# Antibody Fv variants against the Death on curing (Doc) toxin from Chloroflexota

Target (possibly a single domain of the Doc toxin): MVSLSPASIVVIPFPFSDLSGTKLRPALVLAETGHDDWLLCQITSNAYIDPAAVRLTNAELSKGSLNTVSFARPMKLFTANIDLITKRVAVLKDETFKNILTAIIESLQENVPK

Starting Fv (VH and VL): VH: QVQLKESGPGLVAPSQSLSITCTVSGFSLTKSRVNWVRQPPGKGLEWLGMILSSGTTFYNSALKSRLSISKDNSKSQVFLKMNSLHTDDTARYYCARSDPLDDEYWGQGTTLTVSS VL: DIQMTQSPASLSASVGETVTITCRASGNIEFQVAWYQQKQGKSPQLLVYYTSILLDGVPSRFSGSGSGTQYSLKINSLQPEDFGSYYCQHELTFEITFGGGTKLEIK

This is the structural model for those sequences.
């Protein structure tokens, strides 16, 4: 039995932040949050205007494939149940996953009270 | 060994109802989703619906008014029910296991003939 | 609703030839395409998903590609075991659509 793990890239319905509805999109699995729920990070092919985005190509994968140059968006986080996950399509290399986690942490740290 | 096996009545009259059982082994229905697909003789595949690990169901919109999918996790069984049968419902009916992290497995299918 | 138009409906080829089967969607489907093989009298088997990812055990002579509304399955250097029917498949959120199928026969 294969278990879902952090650093996996999966296909999942994306939450409604832009009124685009229920389109399936790739997302990066970050952490389990209990009760088969997972914390994920949006992946998009159109993050040109996001200065925090982390560029992903097949060179950043240890398994699987992306079909186009993609971007992980550290500030586009959401929670989803495993029932929403359609398929795992890739796994990031450790160094790339670390870089994305670092970007998320740094973005949040900008708002830590003094 | 993941296995799925469909069993059904074989022959049914028009306007009657169909019930097909998919018996599974080698995996838990609480951790997997199951799809139903049919194939009329000499024709292509048609998706009928799915049941998620949670028990939530989704159906082909063209057939939704006639379909019901349910399961019994403790018996490792998934049920397809279809009402108001037509001769066009003659097909081979398959259940298939989908899992986002695993291979896809299909039963061998069971044939339904709808004839007076 | 996304409709999938698969072509050709049938195709004759010899062992050793290369063939391409095409699937066109009625709207942009963002790489959400799978390809199935079905041999005579057998259940369908998944070969390719997410446009280009081969399942383990699928020979490298199979390849998937495409973007937007048009996707293809290519089979290089056909072998006798490759003859049968092929289906493209698209999945929306909890709704699955198959193409009409392509019957690949020995010439």
């Amino acid at each position: 039995m294969v278990s879902l793990s952090p650093a996996s890239i999966v296909v999942i319905p994306f939450p409604f932040s832009d009124l685009s509805g229920t389109k399936l999109r790739p997302a990066l699995v970050l952490a389990e949050t209990g009760h088969d729920d997972w914390l994920l990070c949006q992946i998009t092919s159109n993050a040109y205007i996001d200065p925090a985005a982390v560029r992903l190509t097949n060179a950043e994968l240890s398994k699987g494939s992306l079909n186009t140059v993609s971007f992980a968006r550290p500030m586009k986080l959401f929670t989803a149940n495993i029932d929403l996950i359609t398929k795992r399509v890739a796994v990031l290399k450790d160094e790339t996953f670390k870089n994305i986690l670092t970007a998320i942490i740094e973005s949040l740290q900008e708002n830590v009270p003094k | 060994q993941v296995q799925l096996k469909e069993s059904g009545p074989g022959l049914v009259a028009p306007s009657q109802s169909l019930s097909i059982t998919c018996t599974v082994s080698g995996f838990s229905l609480t951790k997997s989703r199951v799809n139903w697909v049919r194939q009329p003789p000499g024709k292509g595949l048609e998706w009928l619906g799915m049941i998620l690990s949670s028990g939530t169901t989704f159906y082909n919109s063209a057939l939704k008014s006639r379909l019901s999918i349910s399961k019994d996790n403790s018996k490792s069984q998934v049920f397809l029910k279809m009402n108001s049968l037509h001769t066009d419902d003659t097909a081979r009916y398959y259940c298939a296991r989908s899992d986002p992290l695993d291979d896809e497995y299909w039963g061998q299918g069971t044939t339904l003939t709808v004839s007076s | 609703d996304i409709q999938m138009t698969q072509s050709p409906a049938s195709l004759s080829a010899s062992v050793g030839e290369t063939v391409t089967i095409t699937c066109r969607a009625s709207g942009n489907i963002e790489f959400q395409v799978a390809w199935y093989q079905q041999k005579q009298g057998k259940s369908p088997q998944l070969l390719v998903y997410y446009t280009s990812i081969l399942l383990d055990g699928v020979p490298s002579r199979f390849s998937g590609s495409g973007s937007g509304t048009q996707y293809s399955l290519k089979i290089n250097s056909l072998q006798p075991e490759d003859f049968g029917s092929y289906y493209c498949q698209h999945e929306l959120t909890f709704e699955i659509t198959f193409g009409g199928g392509t019957k690949l026969e020995i010439k």

The site includes the strand segments T22–P26 and T86–V89, helical D83 and L84, and loop residues at the N-terminus, D36 and S65–T68. Binder residues are prefixed VH or VL and numbered sequentially along each chain; unprefixed residues are the target's. Initially, VH faces D36, D83 and R88, while VL covers L24, N67 and V89.

All structures and binding outcomes here are computed predictions, not measurements. Each variant is built on and compared with the running best, initially the starting Fv, and its changes are carried forward only if it is favored.

## VH L52→R / VL L92→I

The calculation is essentially indifferent to VH L52→R / VL L92→I. In CDR-H2, arginine keeps the leucine's contact with D83 and adds a hydrogen bond to its backbone. In CDR-L3, isoleucine rests against L24, which leucine only grazes. These gains may be offset by losses elsewhere, including the VH K31–D36 salt bridge and the VL F94–L84 contact.

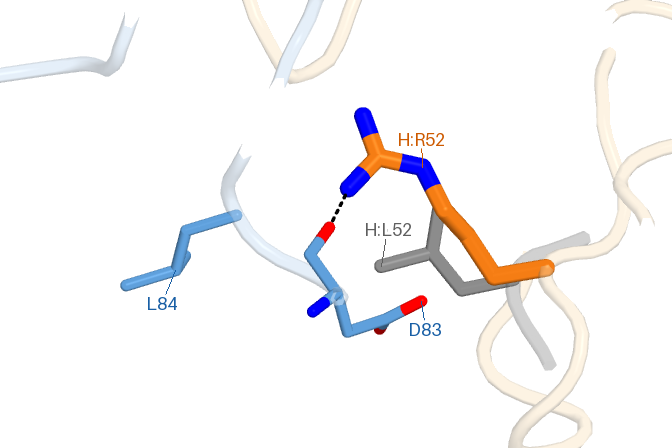
VH L52→R near D83 and L84, with the old side chain gray, the new one orange and target residues blue. Throughout, dashed lines are the polar contacts of just the one model drawn; the text follows the consensus of the predictions, so the two can differ.

## VH K31→L

VH K31→L is strongly disfavored by the calculation. The CDR-H1 lysine forms a salt bridge with D36; with leucine, the complex cannot be modelled reliably. A nonpolar side chain probably suits this acidic neighbor poorly, although the preceding variant loses the same bridge at no net cost, so the bridge alone may not explain the result.

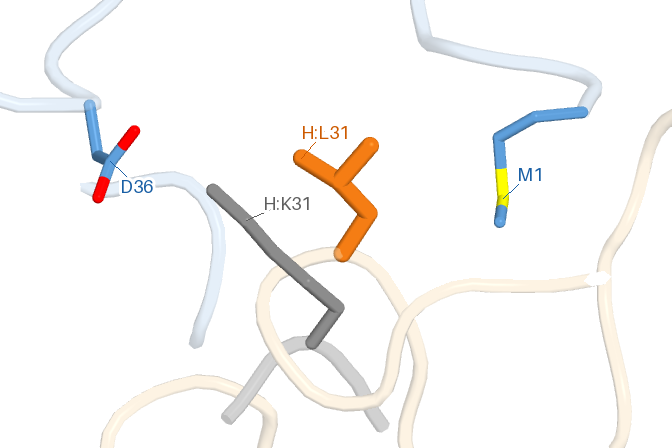
VH K31→L with target M1 and D36.

## VH L101→V / VL L92→A / VL F94→L

The variant VH L101→V / VL L92→A / VL F94→L is computed to be favorable and becomes the running best. The shorter CDR-H3 valine keeps V2, S3 and R88 but no longer reaches L4. VL A92 forms a main-chain hydrogen bond with L24, and VL position 94 trades L84 for L19 and L24. Elsewhere, VH R33 shifts from I85 to T86, and the VL N28 backbone bonds to K23. Smaller side chains may let CDR-L3 settle against the L24 strand, but no single change can be credited.

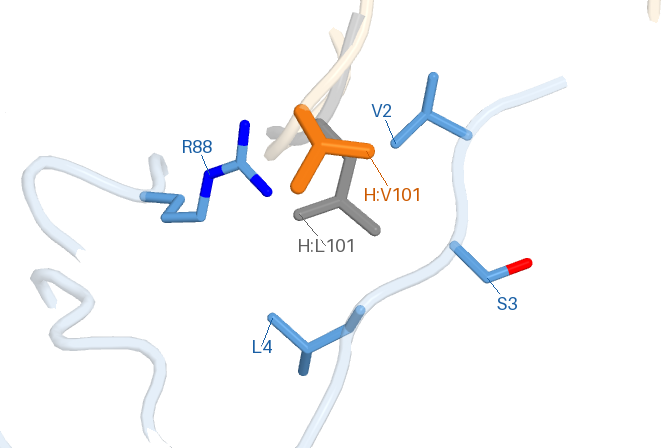
VH L101→V with target V2, S3, L4 and R88.

## VH S53→M

VH S53→M is computed to be about neutral and is not retained. The CDR-H2 serine bonds to D83 through both hydroxyl and backbone. Methionine keeps the backbone bond and reaches V2, so new nonpolar contact may compensate for the missing hydroxyl.

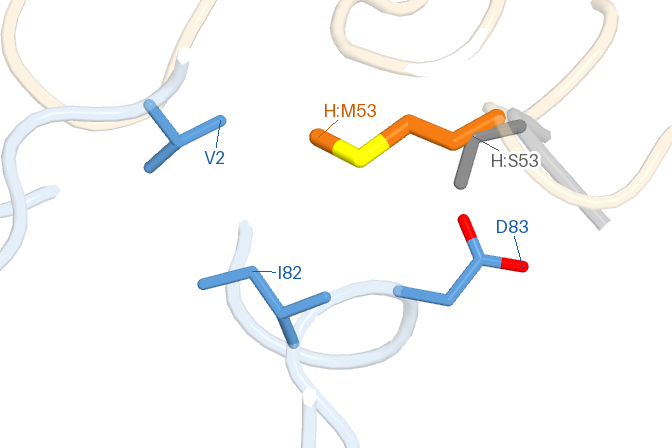
VH S53→M with target V2, I82 and D83.

## VL N28→S / VL Y49→R

The calculation strongly disfavors VL N28→S / VL Y49→R. The CDR-L1 serine preserves the backbone bond to K23. The framework tyrosine lies against K87, whereas arginine bonds to the R88 backbone instead, and the backbones of VH D99 and VH D102 lose their bonds to K87. Added positive charge beside K87 and R88 is a plausible cause, though untested alone.

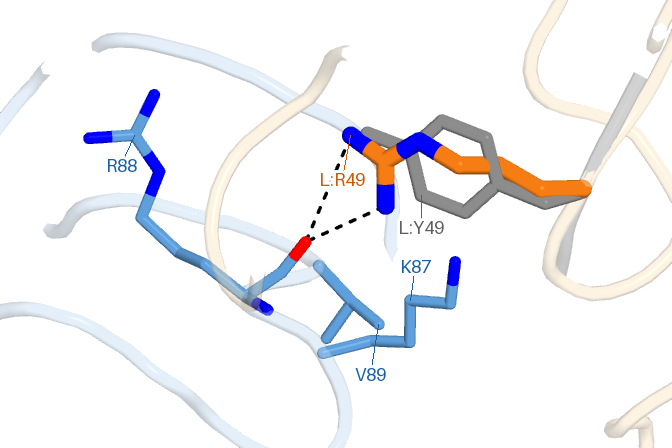
VL Y49→R with target K87, R88 and V89.

## VH S53→D / VL S52→Y / VL I53→T

Together, VH S53→D / VL S52→Y / VL I53→T are computed to be very unfavorable, and no dependable binding geometry emerges. In the running best, VH S53 bonds to D83, while in CDR-L2 VL S52 bonds to N67 and VL I53 contacts V89. Aspartate could repel D83, tyrosine could crowd N67, and threonine offers V89 less nonpolar surface.

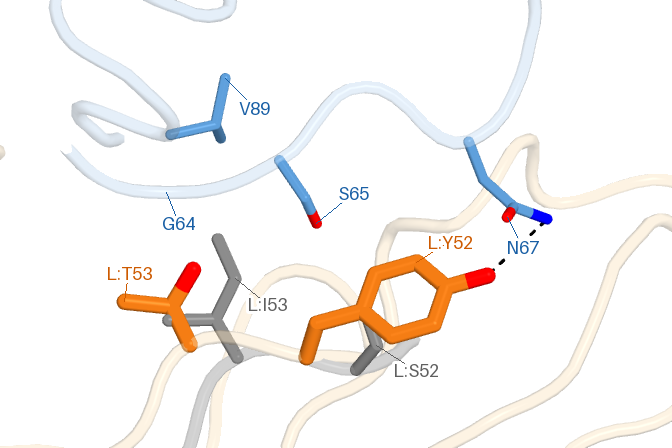
VL I53→T and VL S52→Y with target G64, S65, N67 and V89.

## VL A92→I

VL A92→I is favored by the calculation and is carried forward. Isoleucine keeps the main-chain bond with L24 and adds contact with K23, plausibly along the lysine's aliphatic stem. VL E91 also comes against L24, while VL L94 releases L19 and L24, and VL N28 releases K23. This single change shows that the modelled interface prefers isoleucine to alanine here.

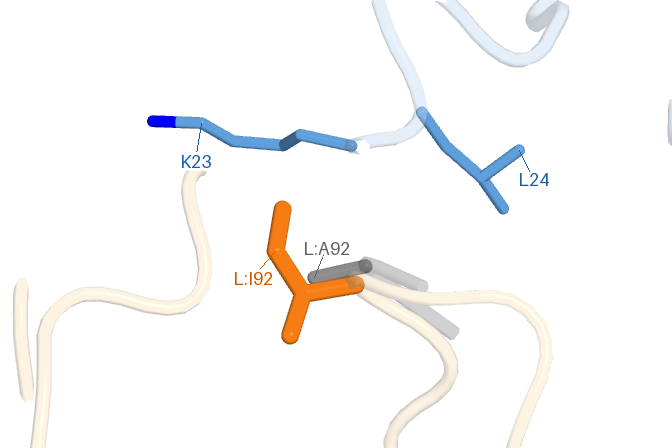
VL A92→I with target K23 and L24.

## VH D99→N / VL F31→L

VH D99→N / VL F31→L is strongly disfavored in the calculation. The CDR-H3 aspartate only skims T86 and K87, and asparagine gains a backbone bond to K87. The CDR-L1 phenylalanine spans N67 and T68, but leucine reaches only N67. Reduced coverage of this loop may contribute, as may the loss of the VH K31–D36 bridge and the VL Y49–K87 contact.

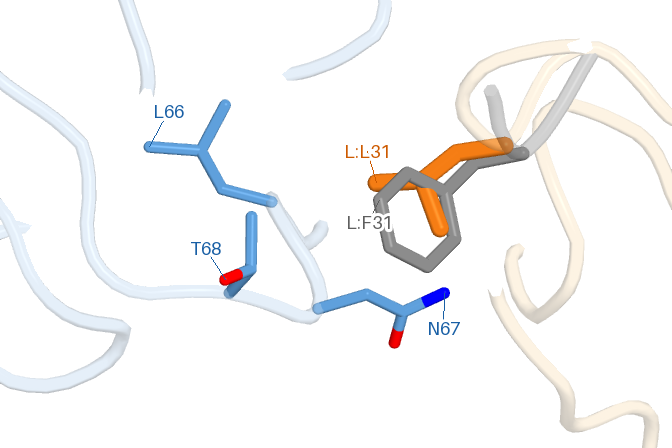
VL F31→L with target L66, N67 and T68.

## VH R33→Y / VH S54→H

The pair VH R33→Y / VH S54→H is computed to be unfavorable. The CDR-H1 arginine bonds to T86 and the D83 backbone; tyrosine touches both residues and bonds to the backbones of I82, D83 and I85. Histidine keeps the CDR-H2 serine's bonds to D83 and adds packing. These local contacts do not explain the decline, which may reflect the removal of positive charge near D83 or the lost VL E30–K23 salt bridge.

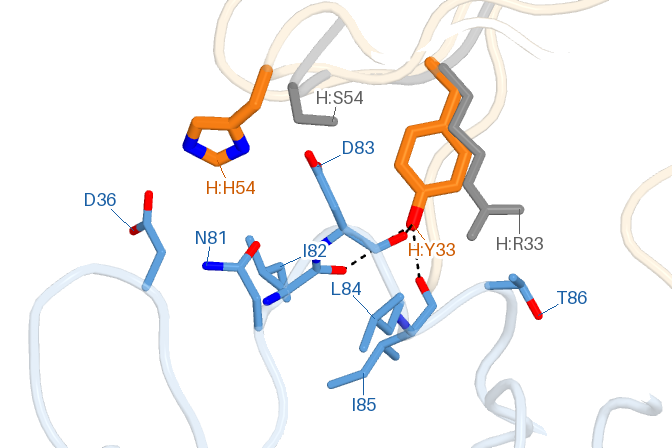
VH R33→Y and VH S54→H with target D36 and N81–T86.

## VL Q32→S / VL I92→Y

The calculation disfavors VL Q32→S / VL I92→Y. The CDR-L1 glutamine lies against L24 and bonds to its backbone, whereas serine makes no persistent contact. Tyrosine reproduces the isoleucine's contacts with K23 and L24, although VL E30 and VL E91 lose packing there. Shortening the glutamine seems the likelier cause, but it is not isolated.

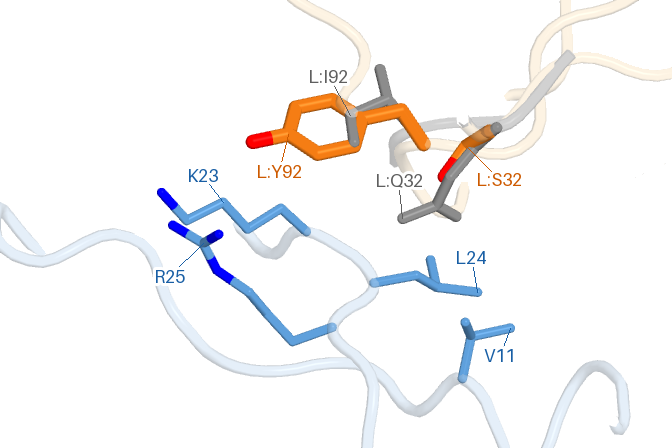
VL I92→Y and VL Q32→S with target V11, K23, L24 and R25.

## VH R33→F / VH L52→Q

VH R33→F / VH L52→Q is computed to be unfavorable. Glutamine contacts D83 as leucine does. Phenylalanine also meets D83, but gives up the arginine's hydrogen bonds to T86 and the D83 backbone. A ring with neither charge nor hydrogen-bond donors probably matches this polar patch poorly.

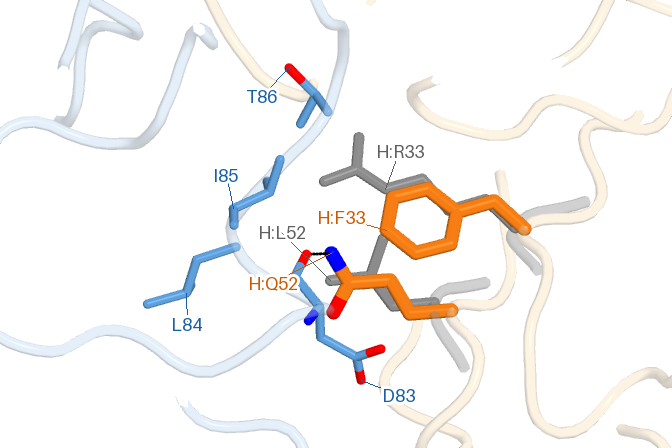
VH R33→F and VH L52→Q with target D83–T86.

## VH S54→A / VL E91→Q / VL T93→N

The combination VH S54→A / VL E91→Q / VL T93→N is disfavored by the calculation. Alanine loses the hydroxyl bond to D83 but keeps the backbone one. In CDR-L3, glutamine still contacts L24, and asparagine remains marginal near T22, like threonine. The missing hydroxyl, or one acid fewer near a basic surface, could be responsible; the VH R33–T86 and VL Q32–L24 hydrogen bonds also disappear.

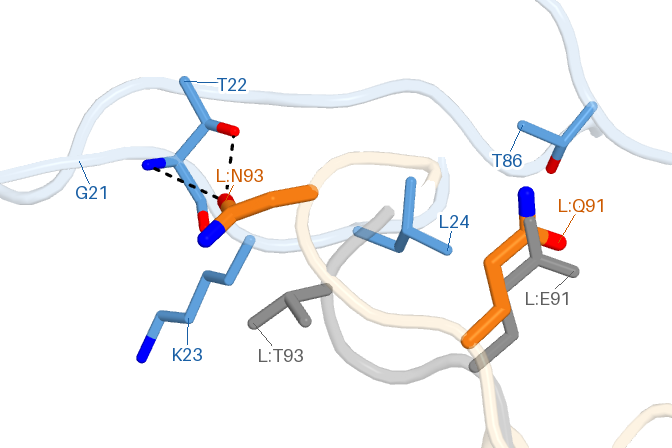
VL E91→Q and VL T93→N with target G21–L24 and T86.

## VH K31→R / VH R33→K / VL Q32→D

The calculation finds VH K31→R / VH R33→K / VL Q32→D unfavorable. VH R31 preserves the D36 salt bridge. VH K33 bonds to the D83 and I85 backbones but loses T86, and VL D32 scarcely reaches L24, forfeiting the glutamine's hydrogen bond. Keeping both CDR-H1 charges is thus not enough, and side-chain reach may matter.

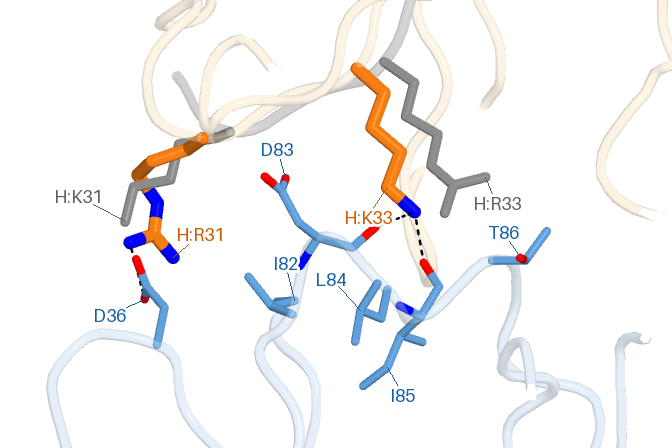
VH R33→K and VH K31→R with target D36 and I82–T86.

## VH D99→V / VH V101→P

VH D99→V / VH V101→P is favored by the calculation and becomes the running best. Valine contacts M1, replacing an aspartate with little direct interaction. Proline keeps R88 but relinquishes V2, S3 and L4. VH R33 leaves T86 and, with VH S53, closes on D83, while VH L52 recedes. Proline next to VH P100 may stiffen CDR-H3 while valine adds nonpolar contact, but their contributions cannot be separated.

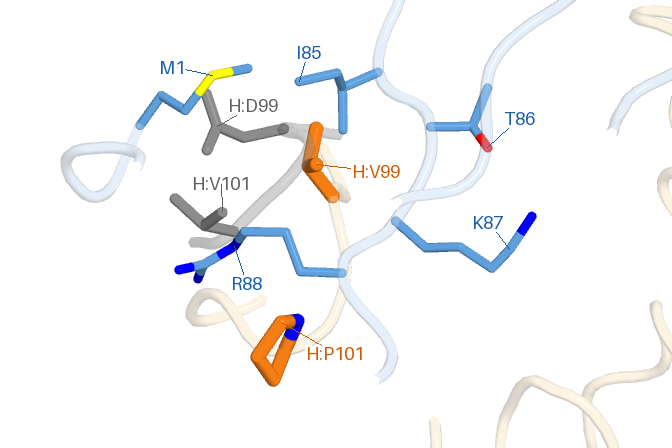
VH V101→P and VH D99→V with target M1 and I85–R88, the old binder overlaid on the new pose.

## VH L52→R

On its own, VH L52→R is computed to be highly unfavorable and yields no reliable complex. The leucine now only brushes D83 and L84, so lost contacts explain little. Arginine is tolerated in the first variant, alongside a VL change, which suggests dependence on context: with VH R33 closer against D83, another long cation may no longer fit.

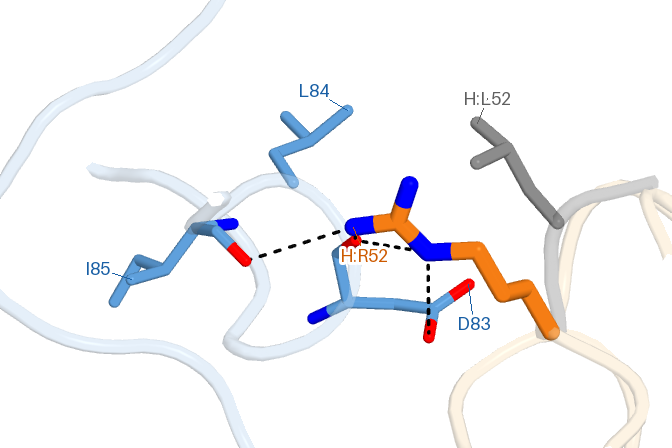
VH L52→R with target D83, L84 and I85.

## VL S52→D / VL I92→L

The calculation strongly disfavors VL S52→D / VL I92→L, and the binder's placement becomes uncertain. In the running best, the serine bonds to N67 and the isoleucine engages K23 and L24. Aspartate removes the hydroxyl donor, and leucine branches differently against the strand. Either could matter, although leucine is compatible with a modelled complex in the starting Fv.

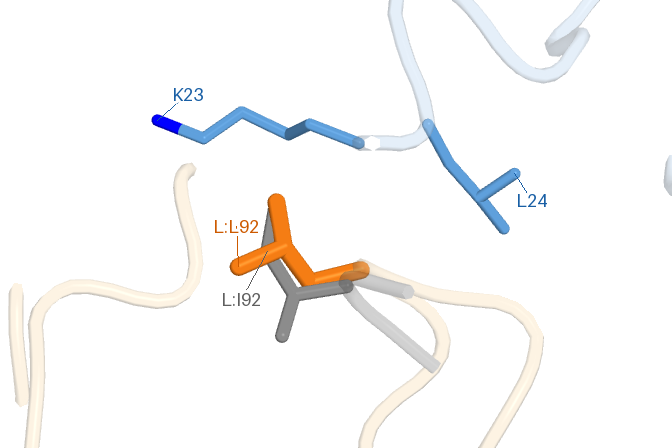
VL I92→L with target K23 and L24, the variant overlaid on the earlier design's pose.

## VH D102→N / VL Y50→R / VL S52→K

VH D102→N / VL Y50→R / VL S52→K is computed to be very unfavorable, with no trustworthy complex. In the running best, the CDR-H3 aspartate pairs with R88 and bonds to the V2 backbone. The CDR-L2 tyrosine covers V11, L66 and V89, and its backbone joins VL S52 in bonding to N67. Removing an acid and adding two cations near K87 and R88 probably causes repulsion, besides sacrificing aromatic packing.

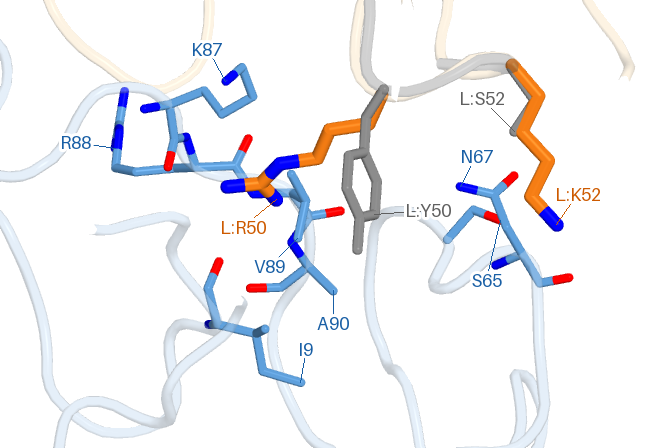
VL Y50→R and VL S52→K with target I9, S65, N67 and K87–A90, the variant overlaid on the earlier design's pose.

## The resulting Fv and the target's preferences

The overall best design carries VH D99→V / VH V101→P / VL L92→I / VL F94→L. It is strongly favored over the starting Fv by the calculation, and its interface is predicted with confidence.

Final Fv: VH: QVQLKESGPGLVAPSQSLSITCTVSGFSLTKSRVNWVRQPPGKGLEWLGMILSSGTTFYNSALKSRLSISKDNSKSQVFLKMNSLHTDDTARYYCARSVPPDDEYWGQGTTLTVSS VL: DIQMTQSPASLSASVGETVTITCRASGNIEFQVAWYQQKQGKSPQLLVYYTSILLDGVPSRFSGSGSGTQYSLKINSLQPEDFGSYYCQHEITLEITFGGGTKLEIK

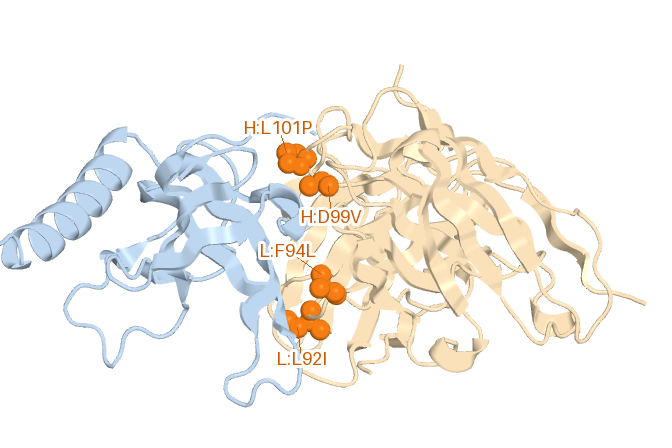
The final complex, with the target pale blue, the binder pale orange and side chains that differ from the start as orange spheres.

The predictions favor complementary charges. VH K31 and VH R33 pair with acidic D36 and D83, the latter supported by VH S53. On the basic surface, VH D102 pairs with R88, VL E91 with K87, and VL E30 with K23 and R25.

They also favor main-chain hydrogen bonds flanked by nonpolar packing. VH P100 bonds to R88, with compact VH V99 and VH P101 against M1 and R88. At L24, the favored arrangement is a branched VL I92, the long amide of VL Q32, and VL L94, which also meets P13. Aromatic VL F31, VL Y49 and VL Y50 cover N67–T68, K87 and the V11/L66/V89 patch, respectively, while small VL S52 bonds to N67 and VL I53 contacts V89.

The calculations argue most directly against leucine at VH 31 and, in the final background, arginine at VH 52. Less certainly, because the changes come in combination, they discourage replacing VH R33 or VL S52, shortening VL Q32, and putting cations in place of the VL tyrosines near K87 and R88.